Researcher: The site on this ferredoxin from a Halobacteriovoraceae bacterium mixes exposed hydrophobic side chains with acids, amides and a lysine. How does a nanobody cover the greasy parts while satisfying the polar groups beside them?

The target sequence is MQKEKRDVKQHLFICGNIKEQGECCGAKNSPQLVAELKKKLKENKLYQEIKVSRSSCLGPCSQGISAVHFPSNELFTHIKADDVDELYELLVNRMALNVDSEDS

The starting nanobody is QVQLAETGGGLVQPGGARTLSCAASESIRYFLRAGWYRQAPGKPRELVAEINIVGKTTYGDSLKGRFTISRDNAANTVNLQMNNLAPEDTALYYCNAIRVFRLREYNYWGQGTQVTVSS

Structure prediction before any mutation:
Amino acid sequence: MQKEKRDVKQHLFICGNIKEQGECCGAKNSPQLVAELKKKLKENKLYQEIKVSRSSCLGPCSQGISAVHFPSNELFTHIKADDVDELYELLVNRMALNVDSEDS
Amino acid sequence: QVQLAETGGGLVQPGGARTLSCAASESIRYFLRAGWYRQAPGKPRELVAEINIVGKTTYGDSLKGRFTISRDNAANTVNLQMNNLAPEDTALYYCNAIRVFRLREYNYWGQGTQVTVSS
Repeated sequence: MQKEKRDVKQHLFICGNIKEQGECCGAKNSPQLVAELKKKLKENKLYQEIKVSRSSCLGPCSQGISAVHFPSNELFTHIKADDVDELYELLVNRMALNVDSEDS
Repeated sequence: QVQLAETGGGLVQPGGARTLSCAASESIRYFLRAGWYRQAPGKPRELVAEINIVGKTTYGDSLKGRFTISRDNAANTVNLQMNNLAPEDTALYYCNAIRVFRLREYNYWGQGTQVTVSS
């Protein structure tokens, strides 16, 4: 096993899982949300620095679509499939905040 | 509401150099894209150079190699270094910035600064 540091500045993991009981994020069209976010990031040449991935269950199951954001380690809940612009704005504006720790 | 102010225009001799600066009323760190466009009389406005929030640059097809765009976070300016200027570079040069705010892309333009290359 080898370790290395990624050149990724932000990574948003969006739950696309399906549960046997209760609500699941996959049935709430979270794969489309992931696809739309990837498209916006690629069109703006940001995808190398800002990644969006579909994940399995992140814990909260009945609270809308769930996501976990890094490096903040924040849990987002009650996401709707049409929240693409809100998530995009958050990711873009966080780039300004992330650069402060790397500038001398 | 972002305001953009261009400086650095004027008269220059062929082969000369000039630096244009675009000062912003808000932090340039938040600009999704910022750049320079130009418009010569009777021609459409065209991209000269742009730089995005992660520092990636794009240049107009006929301008590559002579012009360099950069950000200066300390001065809060977006700068265009122009080298080996020729009469065909005579144009009104506009600063442009795009910010994502209130779930929309907002597009801001300066008033422009004239660069005139004369023989």

Modeller: Its CDR1 and CDR2 meet the target around N44 to E49 and V92 to D100, while CDR3 lies along D85 to E89. Numbering is sequential along each chain, with no antibody scheme. All structures and effects here are computed, and none has been measured. Each candidate is compared with the template, the best design so far. Mutated positions belong to the binder, and the residues they touch to the target.

Researcher: Take T to D at position 58 with F to L at position 101. T58 in CDR2 hydrogen-bonds to K45, and F101 in CDR3 grazes E89.

Modeller: This candidate ranks higher and becomes the template. D58 only brushes K45, L101 still grazes E89, and binder R29 gains packing on A96. An acid near a lysine plausibly helps, but neither mutation can take the credit alone.

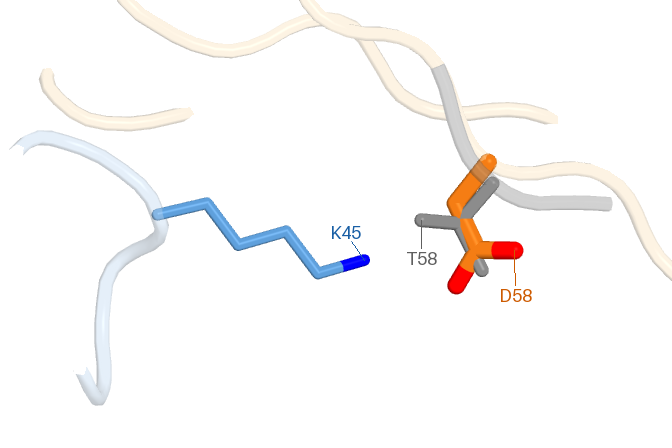
T to D at position 58 near K45, with the old side chain gray, the new one orange and target residues blue. The close-ups each come from a single predicted structure, whose polar contacts are dashed; the text counts only contacts that most of the models share.

Researcher: What about I to Y at position 53 and K to Y at position 56? I53 packs against V92 and M95. K56 hydrogen-bonds to Q48 and the K45 backbone and forms a salt bridge with E49.

Modeller: The pair is strongly disfavored by the calculation, and no reliable binding mode emerges. A ring might crowd the hydrophobic patch, and tyrosine cannot replace lysine's charge. Either could be responsible.

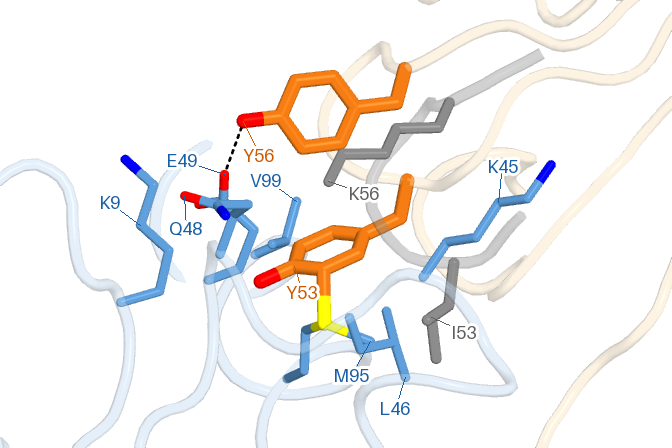
Tyrosines at positions 53 and 56, with target K45, Q48, E49 and M95.

Researcher: Consider V to R at position 100 and L to R at position 103. V100 rests on Y88 and E89. L103 lies against D85 and E86, its backbone hydrogen-bonded to E89.

Modeller: That candidate ranks far lower, with no dependable placement. Nearby acids evidently do not guarantee that arginines will suit. One may be too large where valine fits, though the pair cannot establish that.

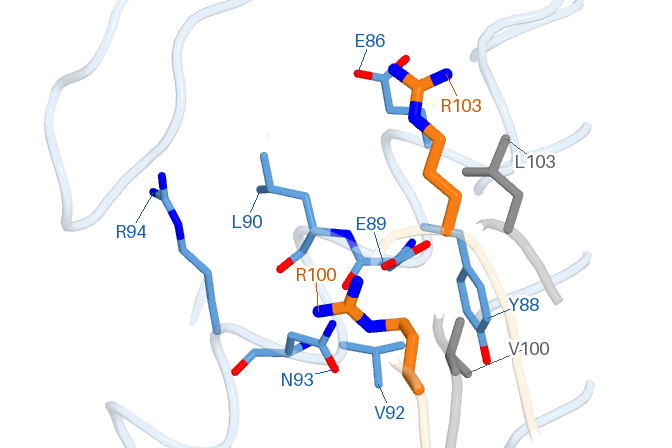
Arginines at positions 100 and 103, laid onto the template's pose near target E86, Y88 and E89.

Researcher: And L to W at position 32 with L to R at position 101? L32 in CDR1 packs against N44 and V92, while L101 skims E89.

Modeller: It is predicted to bind much more weakly, and its position on the target is uncertain. Tryptophan may overfill the leucine's space, but the arginine could also contribute.

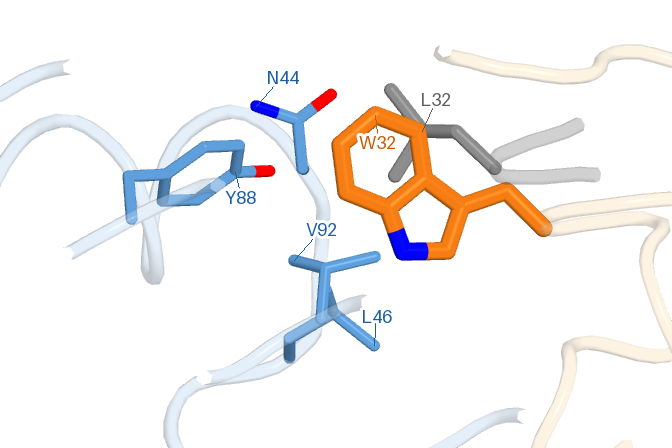
L to W at position 32, with target N44, L46, Y88 and V92.

Researcher: Suppose we make R to F at position 29 and D to R at position 58. R29 touches A96 and pairs with D100, and D58 brushes K45.

Modeller: The calculation strongly disfavors this. F29 packs on A96 and V99 but loses the salt bridge, R58 finds no lasting partner, and binder L32 loses its packing on N44. Repulsion between R58 and the target's K45 is one possible cause.

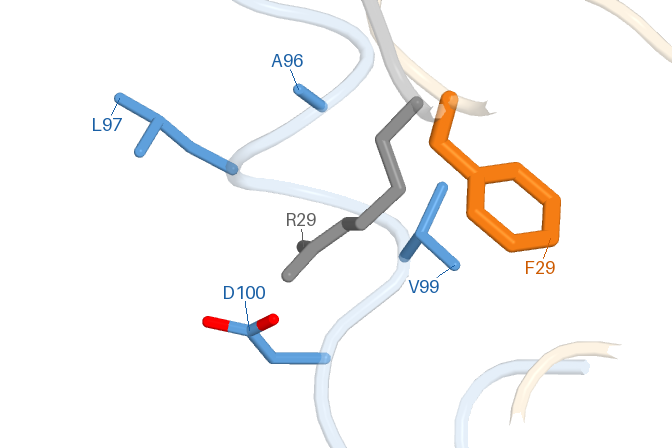
R to F at position 29, with target A96, L97, V99 and D100.

Researcher: How about I to A at position 53 and V to S at position 100? The isoleucine covers V92 and M95, and the valine Y88 and E89.

Modeller: The candidate ranks much lower and has no convincing docked arrangement. Both mutations remove hydrophobic surface, so at least one of these packing contacts probably matters.

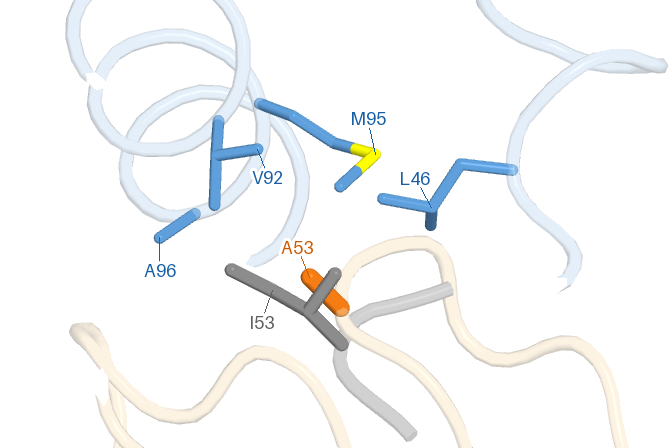
I to A at position 53, with target L46, V92, M95 and A96.

Researcher: Take N to Y at position 52. The asparagine hydrogen-bonds to the backbone of N44.

Modeller: Predicted binding is much weaker. Y52 packs on N44 and K45, and binder K56 gains packing on K45, but the hydrogen bond disappears. Binder R29, Y30 and I53 also lose packing on A96, N93 and V92, respectively. The ring seems to push the binder away from that helix.

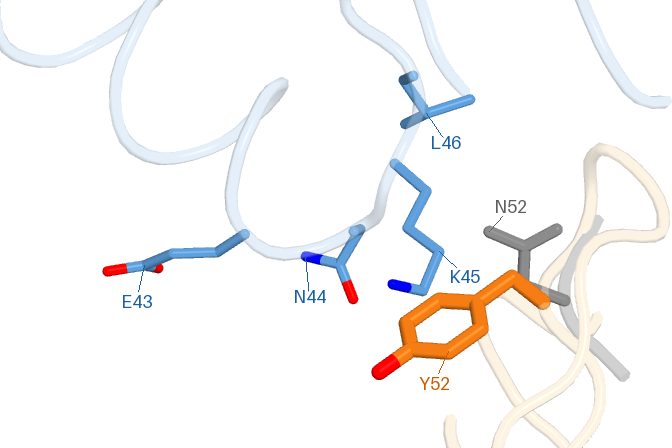
N to Y at position 52, with target E43, N44, K45 and L46.

Researcher: What does R to W at position 33 do? This CDR1 arginine hydrogen-bonds to N44.

Modeller: It is predicted to bind more tightly and becomes the template. W33 keeps a hydrogen bond to N44 and packs against N44 and K45. Binder N52 gains a bond to the K45 backbone and binder K56 packs on K45, although binder R29 loses its salt bridge with D100. The indole probably suits because it combines a donor with a broad face, while removing a positive charge near the lysine.

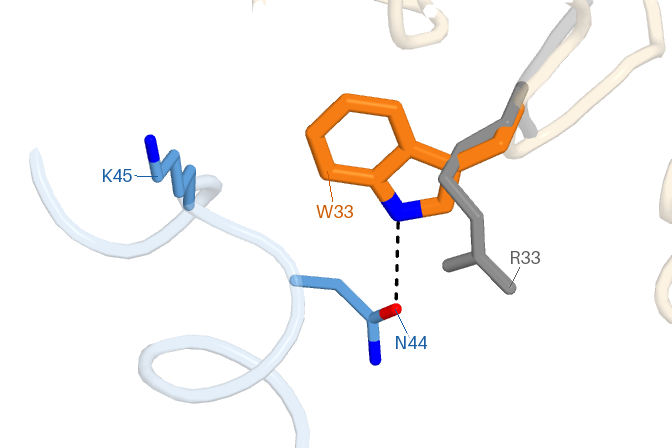
R to W at position 33, with target N44 and K45.

Researcher: Consider D to W at position 58 and L to K at position 103. D58 now forms a salt bridge with K45, and L103 contacts D85, E86 and E89.

Modeller: The ranking is about the same, so the template stays. W58 packs on K45, K103 keeps E86 and the backbone bond to E89, and binder I53 gains L46. Packing may substitute for the salt bridge, unless the mutations offset each other.

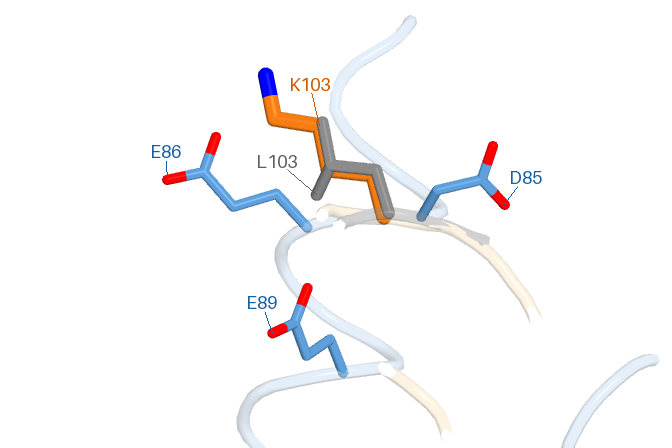
L to K at position 103, with target D85, E86 and E89.

Researcher: And D to K at position 58, where the aspartate pairs with K45?

Modeller: That ranks far lower. K58 makes only glancing contact with K45, binder K56 loses its bond to the K45 backbone, and binder V100 loses Y88. Like charges probably repel here, which also fits the candidate carrying R58.

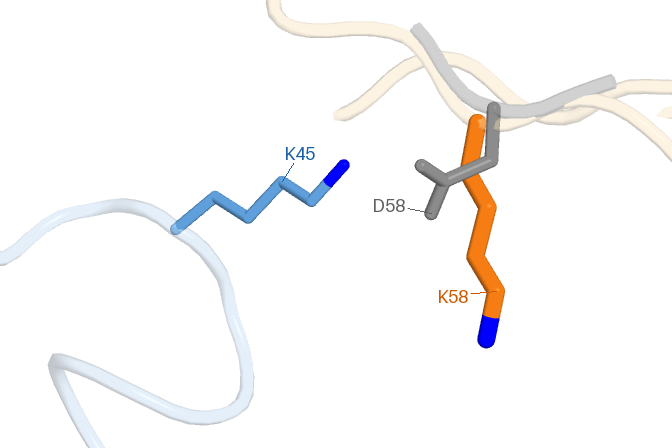
D to K at position 58, with target K45.

Researcher: Take Y to G at position 30 and L to F at position 103. Y30 leans on A96, and L103 on D85 and E86, with its backbone bond to E89.

Modeller: Predicted binding is essentially unchanged, and neither mutation is kept. G30 hardly reaches A96, while F103 preserves the leucine's contacts and adds packing on E89. The tyrosine may be dispensable, or the phenylalanine may compensate.

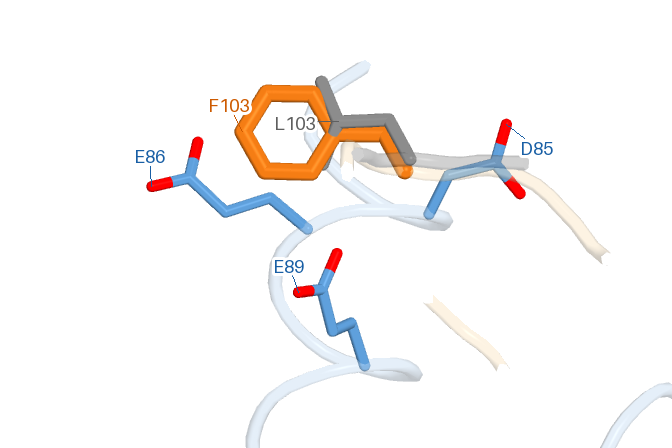
L to F at position 103, with target D85, E86 and E89.

Researcher: What about V to T at position 54 with L to I at position 103? V54 packs on L46, E49 and M95, and L103 meets D85, E86 and E89.

Modeller: This is strongly disfavored. T54 hydrogen-bonds to E49 but loses L46, while I103 keeps the leucine's contacts. Binder K56 again loses its bond to the K45 backbone, and binder V100 its packing on Y88. I suspect the hydroxyl is a poor exchange for a methyl beside L46, though it is not isolated.

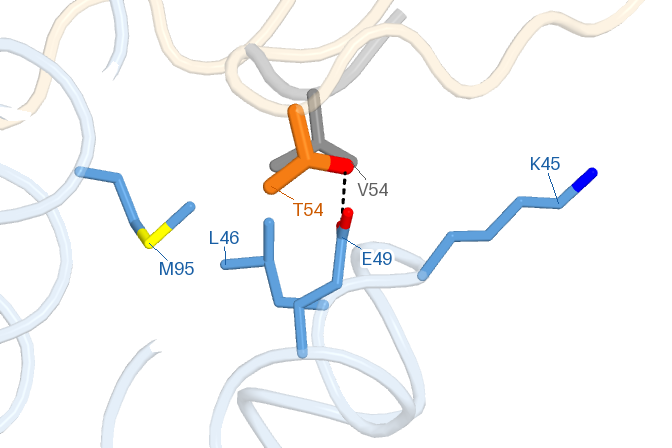
V to T at position 54, with target K45, L46, E49 and M95.

Researcher: Suppose we make I to E at position 53, the residue covering V92 and M95.

Modeller: The candidate ranks far lower, without a trustworthy pose. Burying a carboxylate against hydrophobic side chains is likely costly. Together with the tyrosine and alanine candidates, this suggests a preference for a medium-sized aliphatic residue.

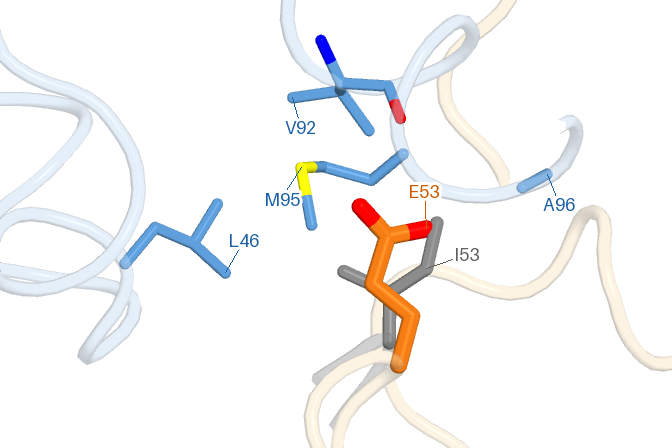
I to E at position 53, laid onto the template's pose near target L46, V92, M95 and A96.

Researcher: Consider L to R at position 103 and Y to H at position 106. L103 contacts D85, E86 and E89, while Y106 has no consistent target partner.

Modeller: The calculation favors this candidate, and it becomes the template. R103 keeps the packing and backbone bond and adds a salt bridge with E86. H106 makes no stable contact. The salt bridge is the likelier explanation, though histidine could act indirectly. It also casts suspicion on R100 in the earlier arginine pair.

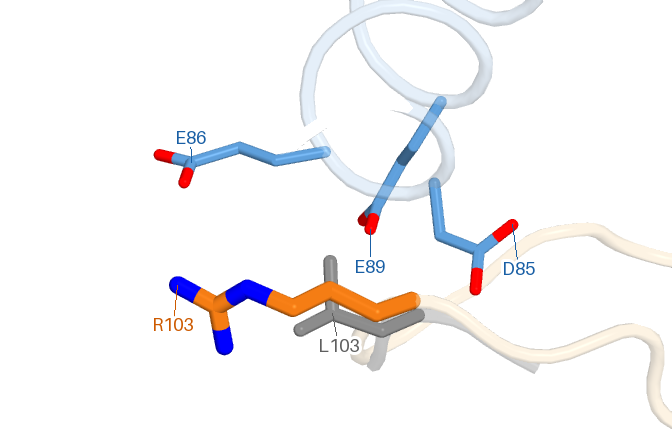
L to R at position 103, with target D85, E86 and E89.

Researcher: And L to G at position 101 with R to Y at position 102? L101 grazes E89 and N93, and the R102 backbone hydrogen-bonds to E89.

Modeller: It is predicted to bind far more weakly. G101 still grazes E89 and Y102 keeps the backbone bond. Binder V100 gains V92 but loses its backbone bond to N93, and binder R103 loses its E86 packing and E89 bond. Glycine may loosen the loop, or losing a positive charge near the acids may hurt.

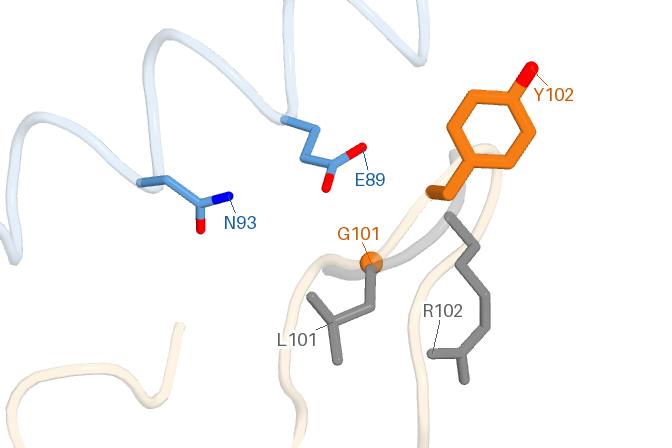
L to G at position 101 and R to Y at position 102, with target E89 and N93.

Researcher: Take R to K at position 103 and E to T at position 105. R103 packs on D85 and E86, pairs with E86 and bonds to E89. E105 just reaches N44.

Modeller: It ranks about level, leaving the template in place. K103 loses D85 but retains the salt bridge and backbone bond, and T105 has no steady partner. Either positive side chain seems able to serve E86.

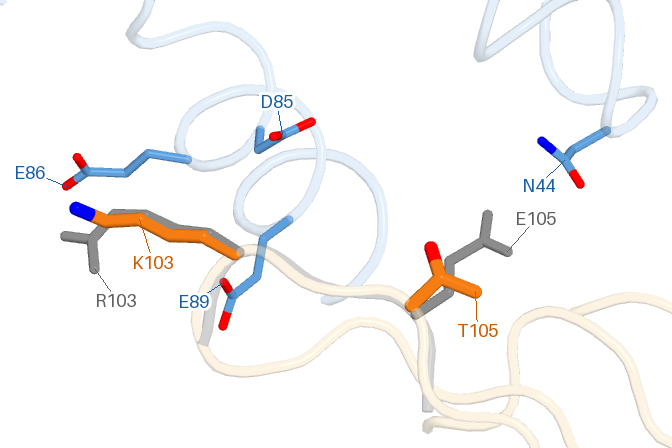
R to K at position 103 and E to T at position 105, with target N44, D85, E86 and E89.

Researcher: What about R to L at position 29? The arginine now only skims A96 and D100.

Modeller: There is no appreciable change in rank, and it is not kept. L29 packs on A96 and binder Y30 gains N93, but these edge contacts apparently add little.

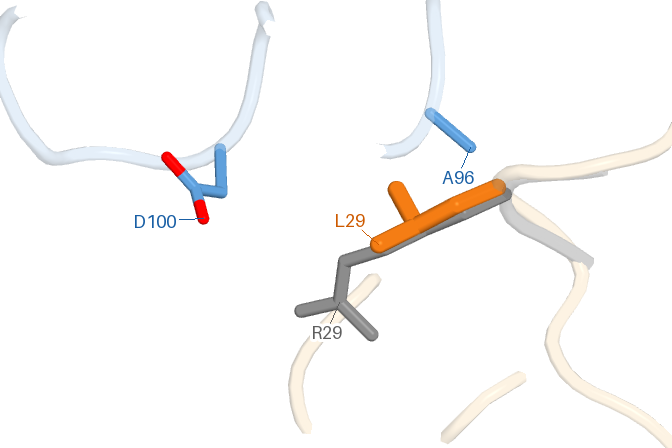
R to L at position 29, with target A96 and D100.

Researcher: Which design is best overall?

Modeller: The template carrying W33, D58, L101, R103 and H106. It ranks far above the start, with a confidently predicted interface.

Its sequence is QVQLAETGGGLVQPGGARTLSCAASESIRYFLWAGWYRQAPGKPRELVAEINIVGKTDYGDSLKGRFTISRDNAANTVNLQMNNLAPEDTALYYCNAIRVLRRREHNYWGQGTQVTVSS

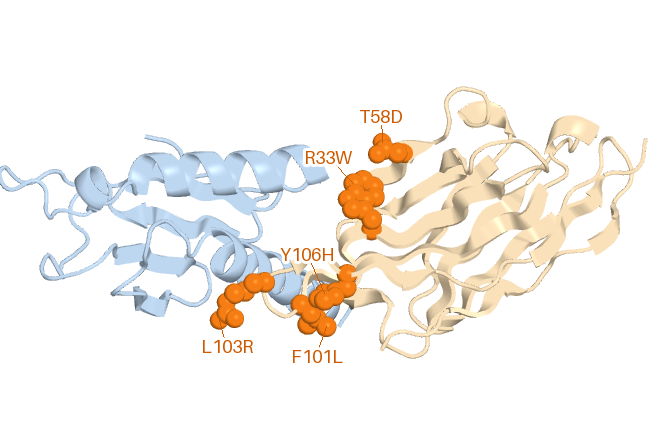
The final complex, with the target pale blue, the binder pale orange and side chains that differ from the start as orange spheres.

Researcher: So what does this target want from a binder?

Modeller: The predictions favor compact hydrophobic side chains at binder positions 32, 53, 54 and 100, covering the target's L46, Y88, V92 and M95, although only 53 is changed alone. Around the target's N44 to E49, they favor tryptophan at 33, asparagine at 52, lysine at 56 and aspartate at 58, where tryptophan also appears tolerated. Along the acidic helix, they favor CDR3 backbone bonds to E89 and N93, with arginine or lysine at 103 facing E86. Binder positions 29 and 30 look more forgiving. The calculations argue against positive charge at 58, a large ring at 52, and charge, polarity or large size changes in the hydrophobic contacts.